# Shaping an antibody interface on a LysR family regulator

The starting design is an antibody Fv modelled against a LysR family transcriptional regulator from Leuconostoc mesenteroides, possibly just one domain of it. All structures are predicted, and each mutation's effect comes from comparing computed interfaces, with nothing measured.

Target: MEIKQLEYFVTAHNCGSLSKAAAKLFTTQPNVSRVIKLFEQELGSPLFERTSKGLKLTAYGKSIYSYAKKF

Starting design: VH: DVQLVESGGGLVQPGGSRKLSCAASGFTISSYTMHWVRQAPEMGLEWVAYIQRLLGLKYYGDTVKGRFTISRDNPKNTLFLQMTSLRSEDTAMYYCARGMVLKYISVNAMDYWGQGTSVTVSS VL: NIMLTQSPSSLAVSAGERVTMSCKSTQSLYFSSNGRYRLAWYQQKPGQSPKLLIYWASTRDSGVPDRFTGSGSGTDFTLTINSVQPEDLAVYYCHQHNLYSTFGGGTKLEIK

Folding the sequences together gives this model.
Amino acid sequence: MEIKQLEYFVTAHNCGSLSKAAAKLFTTQPNVSRVIKLFEQELGSPLFERTSKGLKLTAYGKSIYSYAKKF
Amino acid sequence: DVQLVESGGGLVQPGGSRKLSCAASGFTISSYTMHWVRQAPEMGLEWVAYIQRLLGLKYYGDTVKGRFTISRDNPKNTLFLQMTSLRSEDTAMYYCARGMVLKYISVNAMDYWGQGTSVTVSS
Amino acid sequence: NIMLTQSPSSLAVSAGERVTMSCKSTQSLYFSSNGRYRLAWYQQKPGQSPKLLIYWASTRDSGVPDRFTGSGSGTDFTLTINSVQPEDLAVYYCHQHNLYSTFGGGTKLEIK
């Protein structure tokens, strides 16, 4: 569970889009969104925010991304 | 049965150090976010720290950040609070508490508490 | 930092009366990831450790009597005891559990 949540989170950031991440992960965009929301509940804070330019890490998301790159 | 038993309190001089322990039974400590909460005499509750179940990330209240360290020993099923540079304001009953988990969803309201261990910082 | 203000600081009522106490947050406690408010209520009887009553603002923990009701949204939350019993003598604390936790200052309930 934890490895899948990390993989989905990292992929979503690297792709910049939940739809593109879903394609890369061979799954649906609603499933990627659901897995990321479960990860946020476990960690206790939102990891992404939506901007006019798309998907952007929160300050907390940046710290988790730095941690996740070591796995 | 879920139990949390704190130990390691006592009298300590200002500037001193103390390591508190919380022995957990009836559950695996690494499966839950674990907290320290303190209560000064005749005062309210103050959150001190937690260690997160998923990644083991540690978070501290502003009044203790830099002086206290939360840790756990998973094989011994024990939570710790290492306290250094103690001040009179740190005098309190120290509770360990378990963050709630419902069907693999962290809620982090504290559903089980120990009876506490008392720390007195006095000359 | 999110601060919680509880009011009143104390009150005394007769058994059987309805009691309402307030917890106000400096920021919304809404968590968009699950649609819940991250607010809990605890009861601390004299000489005892705190006991969880309510989580997610309005969900009673297992075994908590029906007379305890949590309500509210956004920044304003309420604990209601519909028919106070003598054993409800306690201090009641609200607690927000965002990334960093805070507690309110407590409301002391006495029974006349």
């Amino acid at each position: 569970m934890e490895i899948k949540q990390l993989e989905y989170f990292v992929t979503a950031h690297n792709c910049g889009s939940l739809s593109k991440a879903a394609a890369k992960l061979f799954t649906t965009q609603p499933n990627v969104s659901r897995v990321i929301k479960l990860f946020e509940q476990e960690l206790g804070s939102p990891l992404f925010e939506r901007t006019s330019k798309g998907l952007k890490l929160t300050a907390y998301g940046k710290s988790i991304y730095s941690y996740a790159k070591k796995f | 049965d879920v139990q949390l038993v704190e130990s390691g309190g006592g009298l300590v001089q200002p500037g001193g150090s103390r390591k508190l322990s919380c022995a957990a039974s009836g559950f695996t400590i690494s499966s839950y976010t674990m907290h320290w909460v303190r209560q000064a005499p005749e005062m309210g509750l103050e959150w001190v720290a937690y260690i997160q179940r998923l990644l083991g990330l540690k978070y501290y209240g502003d009044t203790v950040k830099g002086r206290f360290t939360i840790s756990r020993d998973n094989p011994k099923n024990t939570l710790f609070l290492q306290m250094t540079s103690l001040r009179s304001e740190d005098t309190a009953m120290y509770y360990c508490a378990r963050g709630m988990v419902l069907k693999y969803i962290s809620v982090n309201a504290m559903d089980y508490w120990g009876q506490g261990t008392s720390v007195t910082v006095s000359s | 930092n999110i601060m919680l203000t509880q009011s009143p600081s104390s009150l005394a009522v007769s058994a059987g009366e309805r009691v309402t106490m307030s917890c106000k947050s400096t920021q919304s406690l809404y968590f968009s990831s699950n649609g819940r408010y991250r607010l809990a209520w605890y009861q601390q009887k004299p000489g005892q450790s705190p006991k969880l009553l309510i989580y997610w603002a309005s969900t009673r923990d297992s075994g908590v009597p029906d007379r305890f009701t949590g309500s509210g949204s956004g920044t304003d939350f309420t604990l209601t005891i519909n028919s106070v019993q003598p054993e409800d003598l306690a201090v009641y604390y609200c607690h927000q559990h965002n990334l960093y936790s805070t507690f309110g200052g407590g409301t002391k309930l006495e029974i006349k």

Numbering is sequential along each chain. H: and L: mark the binder's heavy and light chains, and unprefixed residues belong to the target.

The Fv sits over a helix ending at Leu43, the following loop, and a second helix bearing Tyr60 and Tyr67. In CDR-H2, H:Arg53 forms a salt bridge with Glu42, beside a run of leucines and H:Tyr59. CDR-H3 meets Gln41 and Glu42, CDR-L1 covers Glu40 to Pro46, and CDR-L3 reaches Tyr60. Each trial is compared with the baseline, the best design so far.

## The two helices and the loop between them

Trial 1. What happens with arginine in place of H:Leu55 and serine in place of L:Leu99?

Result: The calculation strongly disfavors the pair. H:Leu55 lies against Leu43 and Tyr67, and L:Leu99 against Tyr60, but the variant cannot be placed reliably. Polar replacements probably suit these nonpolar contacts poorly, though their separate effects are unknown.

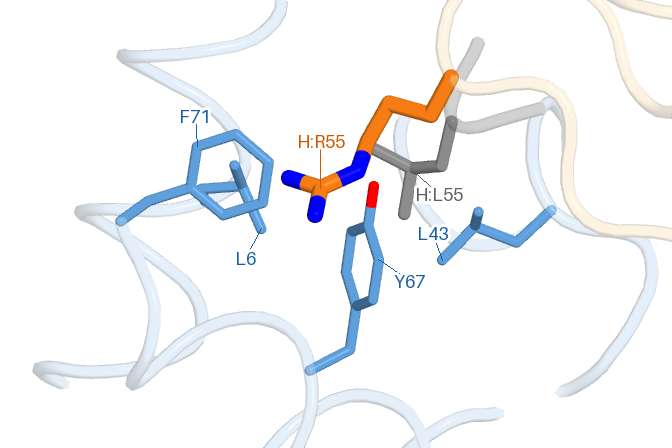
Arginine in place of H:Leu55, overlaid on the earlier pose near Leu43 and Tyr67, with the old side chain gray, the new orange and target residues blue. Here and below, any dashes link polar atoms that lie close in one sampled model; the text goes by what most predictions agree on, which may be fewer bonds.

Trial 2. How does the design fare with arginine in place of L:Phe31 and threonine in place of L:Asn98?

Result: Together they are predicted to be very harmful. The CDR-L1 phenylalanine spans Glu40, Gln41, Gly44, Ser45 and Pro46, while the CDR-L3 asparagine only grazes Gly44. No dependable pose emerges. Losing the ring is the likelier cause, but this trial cannot establish that.

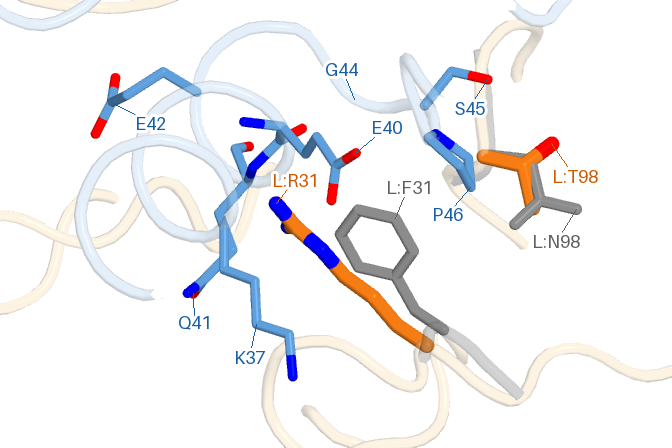
Arginine in place of L:Phe31 and threonine in place of L:Asn98, overlaid on the earlier pose near Glu40, Gln41 and Pro46.

Trial 3. What about threonine in place of L:Phe31, alone?

Result: This is heavily disfavored, and the pose is again uncertain. A small polar side chain presumably cannot replace the ring's broad contact with the helix end and loop.

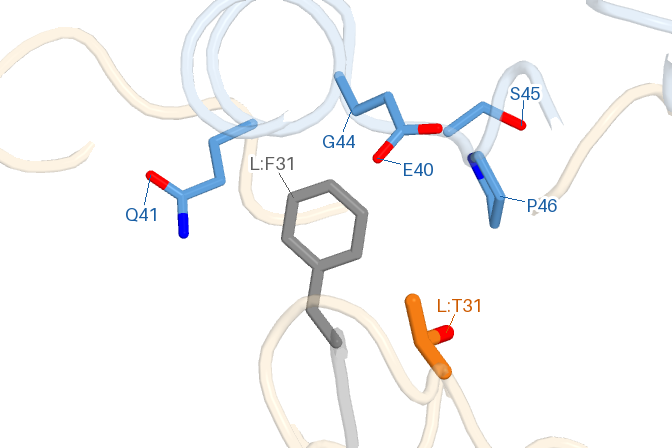
Threonine in place of L:Phe31, with Glu40, Gln41, Gly44, Ser45 and Pro46.

Trial 4. What follows from alanine in place of H:Ser106?

Result: The mutation is predicted to be harmless but no improvement, so the baseline stays. This CDR-H3 position loses its hydrogen bonds to Glu42 while still touching it. H:Gln52 gains a hydrogen bond to Glu42 and H:Arg53 presses against it, which may compensate.

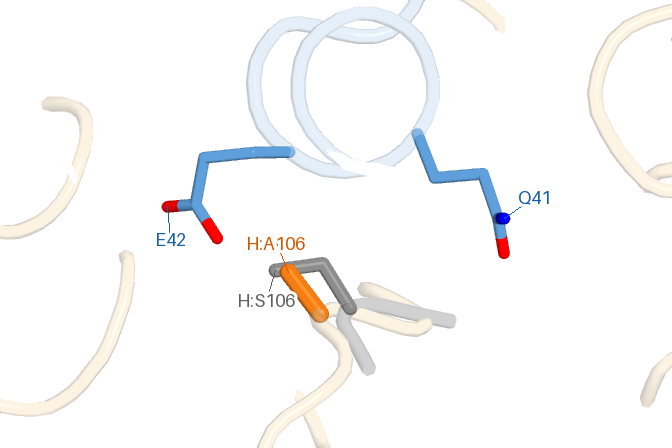
Alanine in place of H:Ser106, with Gln41 and Glu42.

## CDR-H2 across the helices

Trial 5. How does valine in place of H:Leu54 compare?

Result: The calculation favors it, and it enters the baseline. Leucine touches Glu2 and Glu42, whereas valine touches Met1, Glu42 and Leu43. The shorter branched side chain appears to find more hydrophobic company.

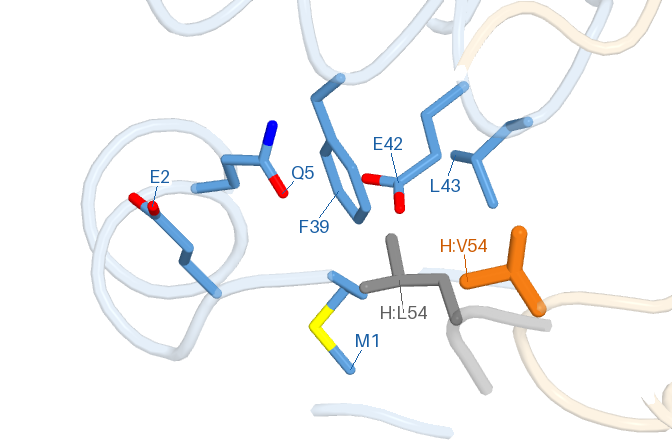
Valine in place of H:Leu54, with Met1, Glu2, Glu42 and Leu43.

Trial 6. What is the effect of glycine in place of H:Leu57 and asparagine in place of H:Tyr59?

Result: The combination is predicted to be very harmful. In the baseline, H:Leu57 rests against Ser63 and Tyr67, and H:Tyr59 against Tyr60. Neither replacement keeps a lasting contact. H:Leu55 gains Met1, apparently too little to offset uncovering the second helix.

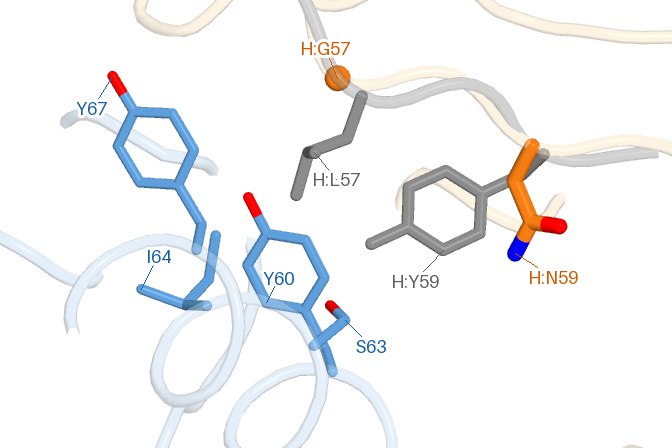
Glycine in place of H:Leu57 and asparagine in place of H:Tyr59, with Tyr60, Ser63 and Tyr67.

## Around Glu40 to Pro46 and the second helix

Trial 7. What does tyrosine in place of L:Phe31 do?

Result: It is strongly disfavored. Tyrosine hydrogen-bonds to the backbone of Glu40 and Ser45 and stays against the loop, but loses phenylalanine's close fit to Glu40 and Gln41. Accommodating the hydroxyl may shift the ring, so aromatic character alone seems insufficient.

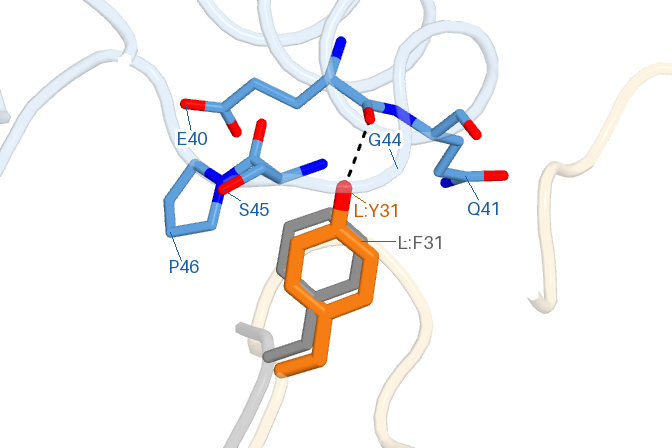
Tyrosine in place of L:Phe31, with Glu40, Gln41, Gly44, Ser45 and Pro46.

Trial 8. What comes of asparagine in place of H:Tyr59 and glutamate in place of H:Tyr104?

Result: The calculation disfavors this pair. Position 59 again loses Tyr60, and H:Leu55 trades Leu43 for Phe39. In CDR-H3, H:Tyr104 only brushes Gln41 and Glu42, and glutamate only Glu42. Lost aromatic contact or repulsion between glutamates could each contribute.

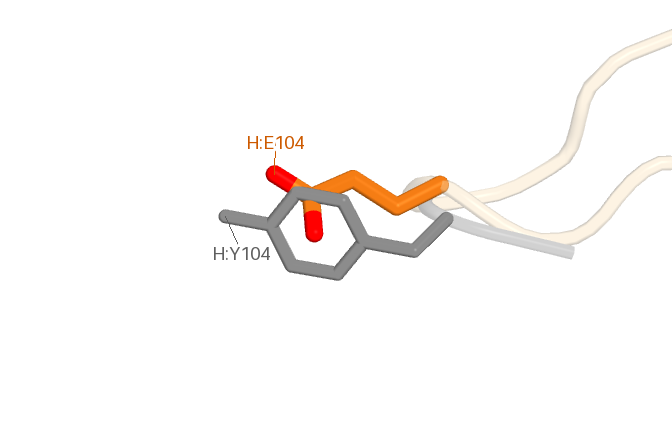
Glutamate in place of H:Tyr104, with the old binder overlaid on the new pose and no target residue near enough to draw.

Trial 9. How is arginine in place of H:Gln52 received?

Result: It is predicted to be harmful. The CDR-H2 glutamine makes only glancing contact with Leu43 and Tyr60. Arginine reaches Leu43 and hydrogen-bonds to the Glu42 backbone, but L:Phe31 loses Glu40. The longer side chain may disturb the neighboring fit.

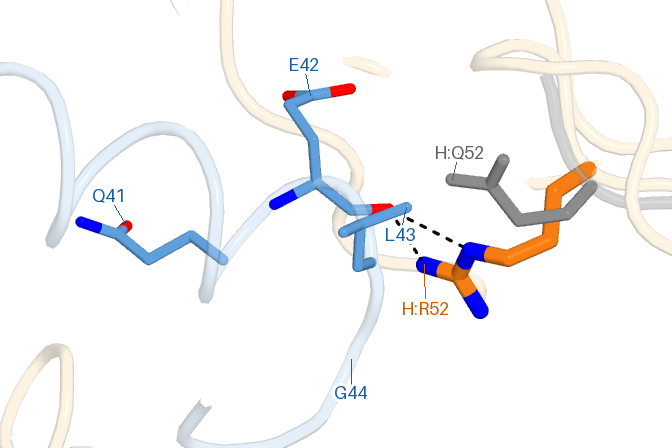
Arginine in place of H:Gln52, with the old binder overlaid on the new pose near Glu42 and Leu43.

Trial 10. What changes with asparagine in place of H:Leu57?

Result: This mutation is sharply disfavored. Leucine's contacts with Ser63 and Tyr67 give way to faint ones with Ser63 and Ile64, and H:Leu55 loses Leu43. An amide is probably a poor partner for the face of Tyr67.

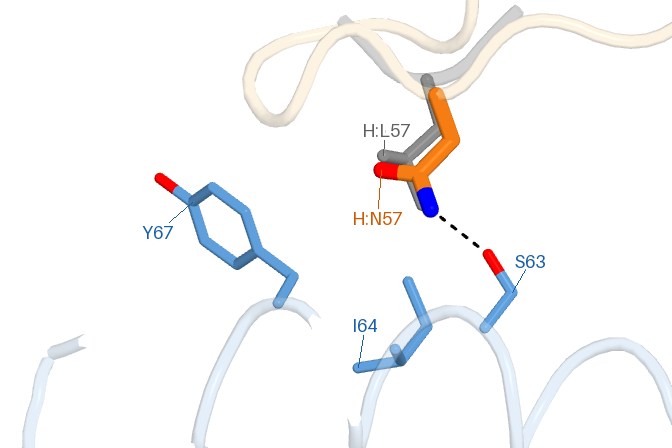
Asparagine in place of H:Leu57, with Ser63, Ile64 and Tyr67.

Trial 11. And isoleucine in place of H:Leu57?

Result: The calculation disfavors it, though less than asparagine. Isoleucine keeps Tyr67 but loses Ser63. This suggests that hydrophobicity supplies part of the fit and leucine's shape the rest.

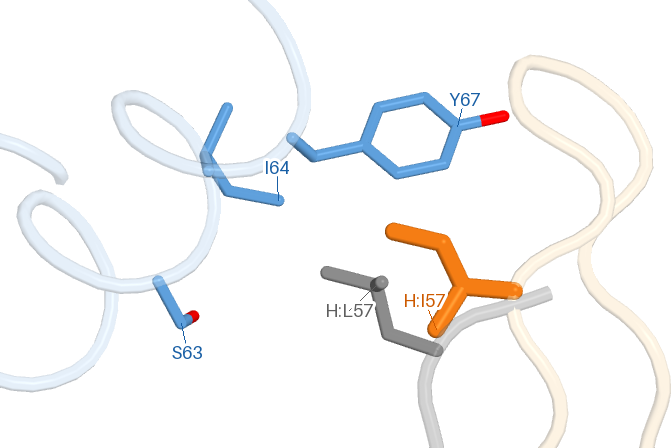
Isoleucine in place of H:Leu57, with Ser63, Ile64 and Tyr67.

Trial 12. What happens with arginine in place of H:Ser106?

Result: The prediction is that it is harmful. The baseline serine hydrogen-bonds to the backbones of Gln41 and Glu42. Arginine keeps only the Glu42 bond and lies against that residue without a salt bridge, while H:Arg53 and H:Leu55 gain contacts. Since alanine is tolerated in the starting design, bulk or charge is the likely problem.

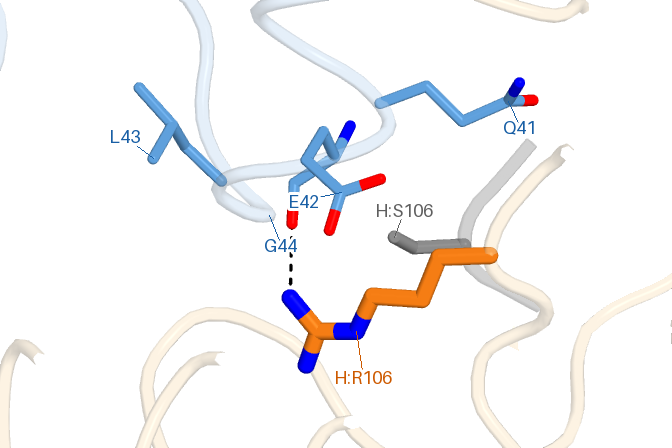
Arginine in place of H:Ser106, with the old binder overlaid on the new pose near Gln41 and Glu42.

Trial 13. How does phenylalanine in place of H:Gln52 fare?

Result: It is disfavored by the calculation. The ring firms up glutamine's faint contacts with Leu43 and Tyr60, and H:Arg53 gains a hydrogen bond to the Glu42 backbone, but H:Leu55 loses Leu43. As with arginine, a larger residue here seems to displace a neighbor.

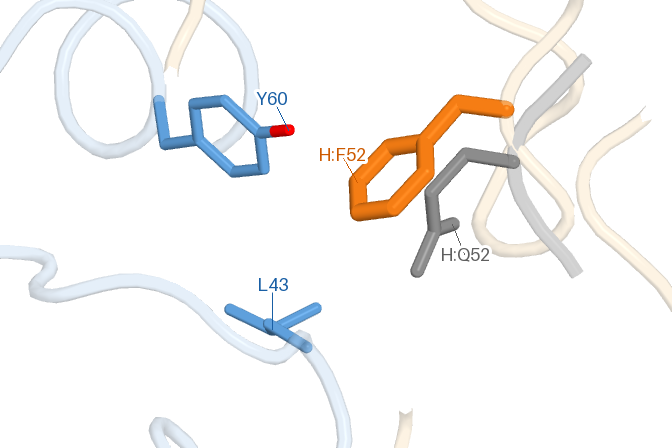
Phenylalanine in place of H:Gln52, with Leu43 and Tyr60.

## CDR-L3 beside Ser45 and Tyr60

Trial 14. What is the effect of phenylalanine in place of L:Leu99?

Result: The mutation is predicted to be helpful and is carried forward. Leucine meets only Tyr60, while phenylalanine also covers Ala59 and Ser63. H:Tyr59 gains Ser63, and H:Arg53 bonds to the Glu42 backbone. This helix face apparently has room for a broad ring.

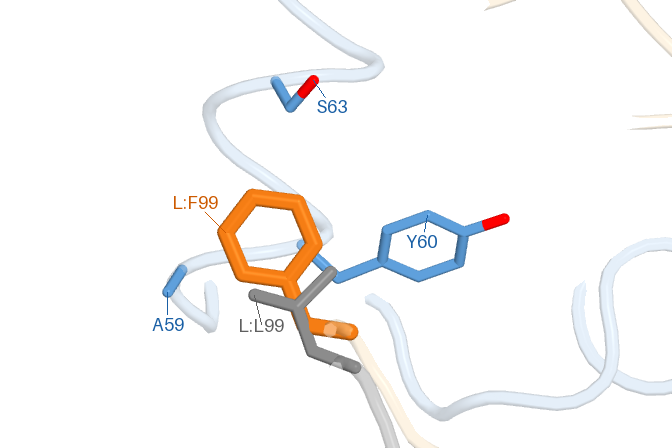
Phenylalanine in place of L:Leu99, with Ala59, Tyr60 and Ser63.

Trial 15. What about methionine in place of L:His97 and threonine in place of L:Asn98?

Result: The pair is favored, and both join the baseline. Histidine skims Gly44 and Ser45, and methionine only Ser45. Asparagine's hydrogen bond to Ser45 is replaced by one from threonine's backbone, while H:Tyr59 loses its contact with Tyr60. These contacts do not explain the gain, and neither mutation can be credited alone.

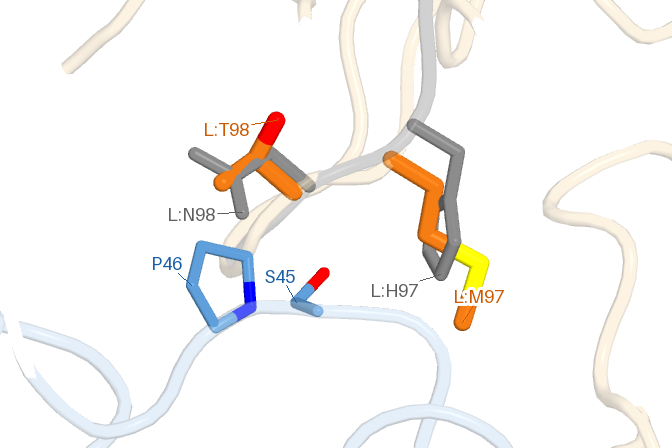
Methionine in place of L:His97 and threonine in place of L:Asn98, with Ser45 and Pro46.

## Contacts near Gln41, Tyr60 and Met1

Trial 16. What follows from tyrosine in place of L:Asn34 and leucine in place of L:Phe99?

Result: The calculation strongly disfavors them. In CDR-L1, tyrosine keeps asparagine's contact with Gln41 and adds a hydrogen bond to its backbone, but L:Phe31 loses Gln41 and L:Ser33 loses Lys37. Leucine gives up Ser63, and H:Leu55 loses Leu43. Undoing trial 14 probably contributes, and tyrosine may crowd its neighbors.

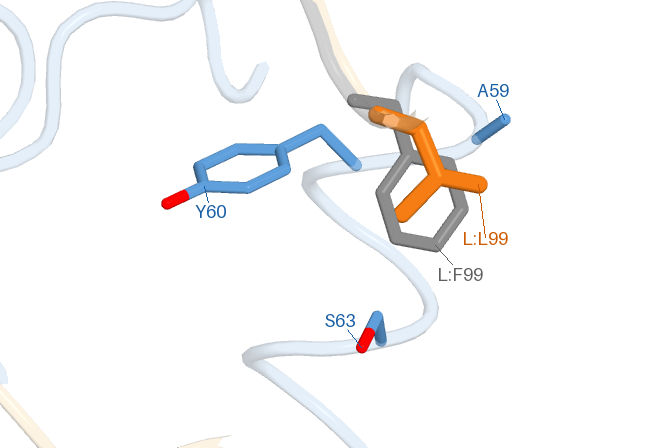
Leucine in place of L:Phe99, with Ala59, Tyr60 and Ser63.

Trial 17. How does tyrosine in place of H:Val54 compare?

Result: It is predicted to be very harmful. Of valine's partners, Met1, Glu42 and Leu43, tyrosine retains only Met1. H:Leu55 also loses Leu43, and L:Ser33 loses Lys37. Together with trial 5, this suggests a site with little room.

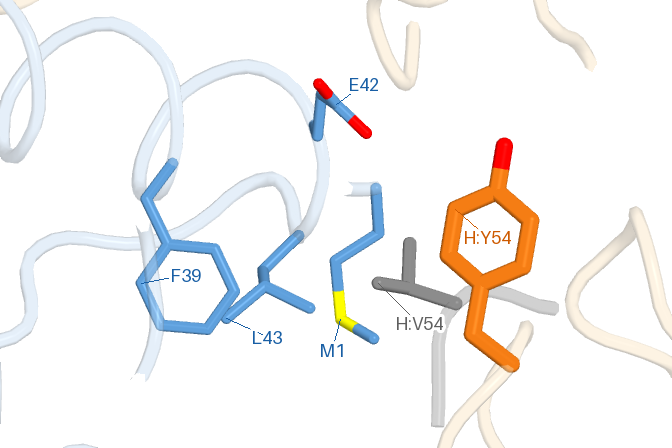
Tyrosine in place of H:Val54, with Met1, Phe39, Glu42 and Leu43.

## What this target wants

The best design is the baseline from trial 15, carrying H:Val54, L:Met97, L:Thr98 and L:Phe99. The calculation strongly favors it over the start and models its interface with confidence.

Final design: VH: DVQLVESGGGLVQPGGSRKLSCAASGFTISSYTMHWVRQAPEMGLEWVAYIQRVLGLKYYGDTVKGRFTISRDNPKNTLFLQMTSLRSEDTAMYYCARGMVLKYISVNAMDYWGQGTSVTVSS VL: NIMLTQSPSSLAVSAGERVTMSCKSTQSLYFSSNGRYRLAWYQQKPGQSPKLLIYWASTRDSGVPDRFTGSGSGTDFTLTINSVQPEDLAVYYCHQMTFYSTFGGGTKLEIK

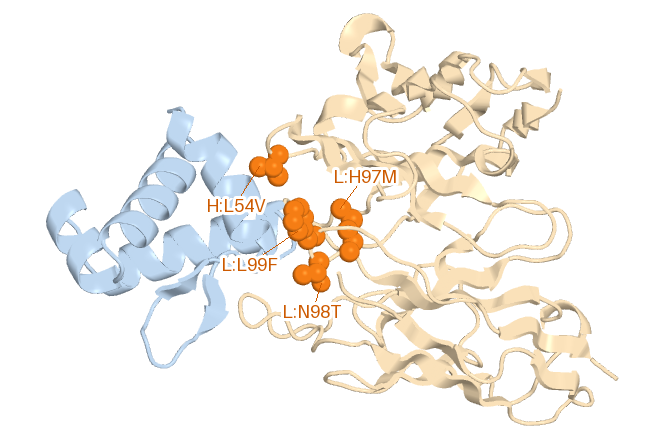
The final complex, with the target pale blue, the binder pale orange and side chains that differ from the start as orange spheres.

The predictions favor closely fitted nonpolar side chains: L:Phe31 over Glu40 to Pro46, compact H:Val54 between Met1 and Leu43, H:Leu57 against Tyr67, and L:Phe99 across Ala59, Tyr60 and Ser63. H:Leu55 and H:Tyr59 also look worth keeping, and L:Met97 with L:Thr98 worth adopting, although these positions change only in paired mutations.

Among the polar contacts, the calculation prefers a small residue at H:106 and glutamine over larger replacements at H:52. It disfavors threonine or tyrosine at L:31, tyrosine at H:54, asparagine or isoleucine at H:57, and arginine at H:52 or H:106, despite the nearby acidic Glu42. New hydrogen bonds and added bulk tend to be disfavored when they come at the cost of existing contacts, especially those of L:Phe31 or of H:Leu55 with Leu43.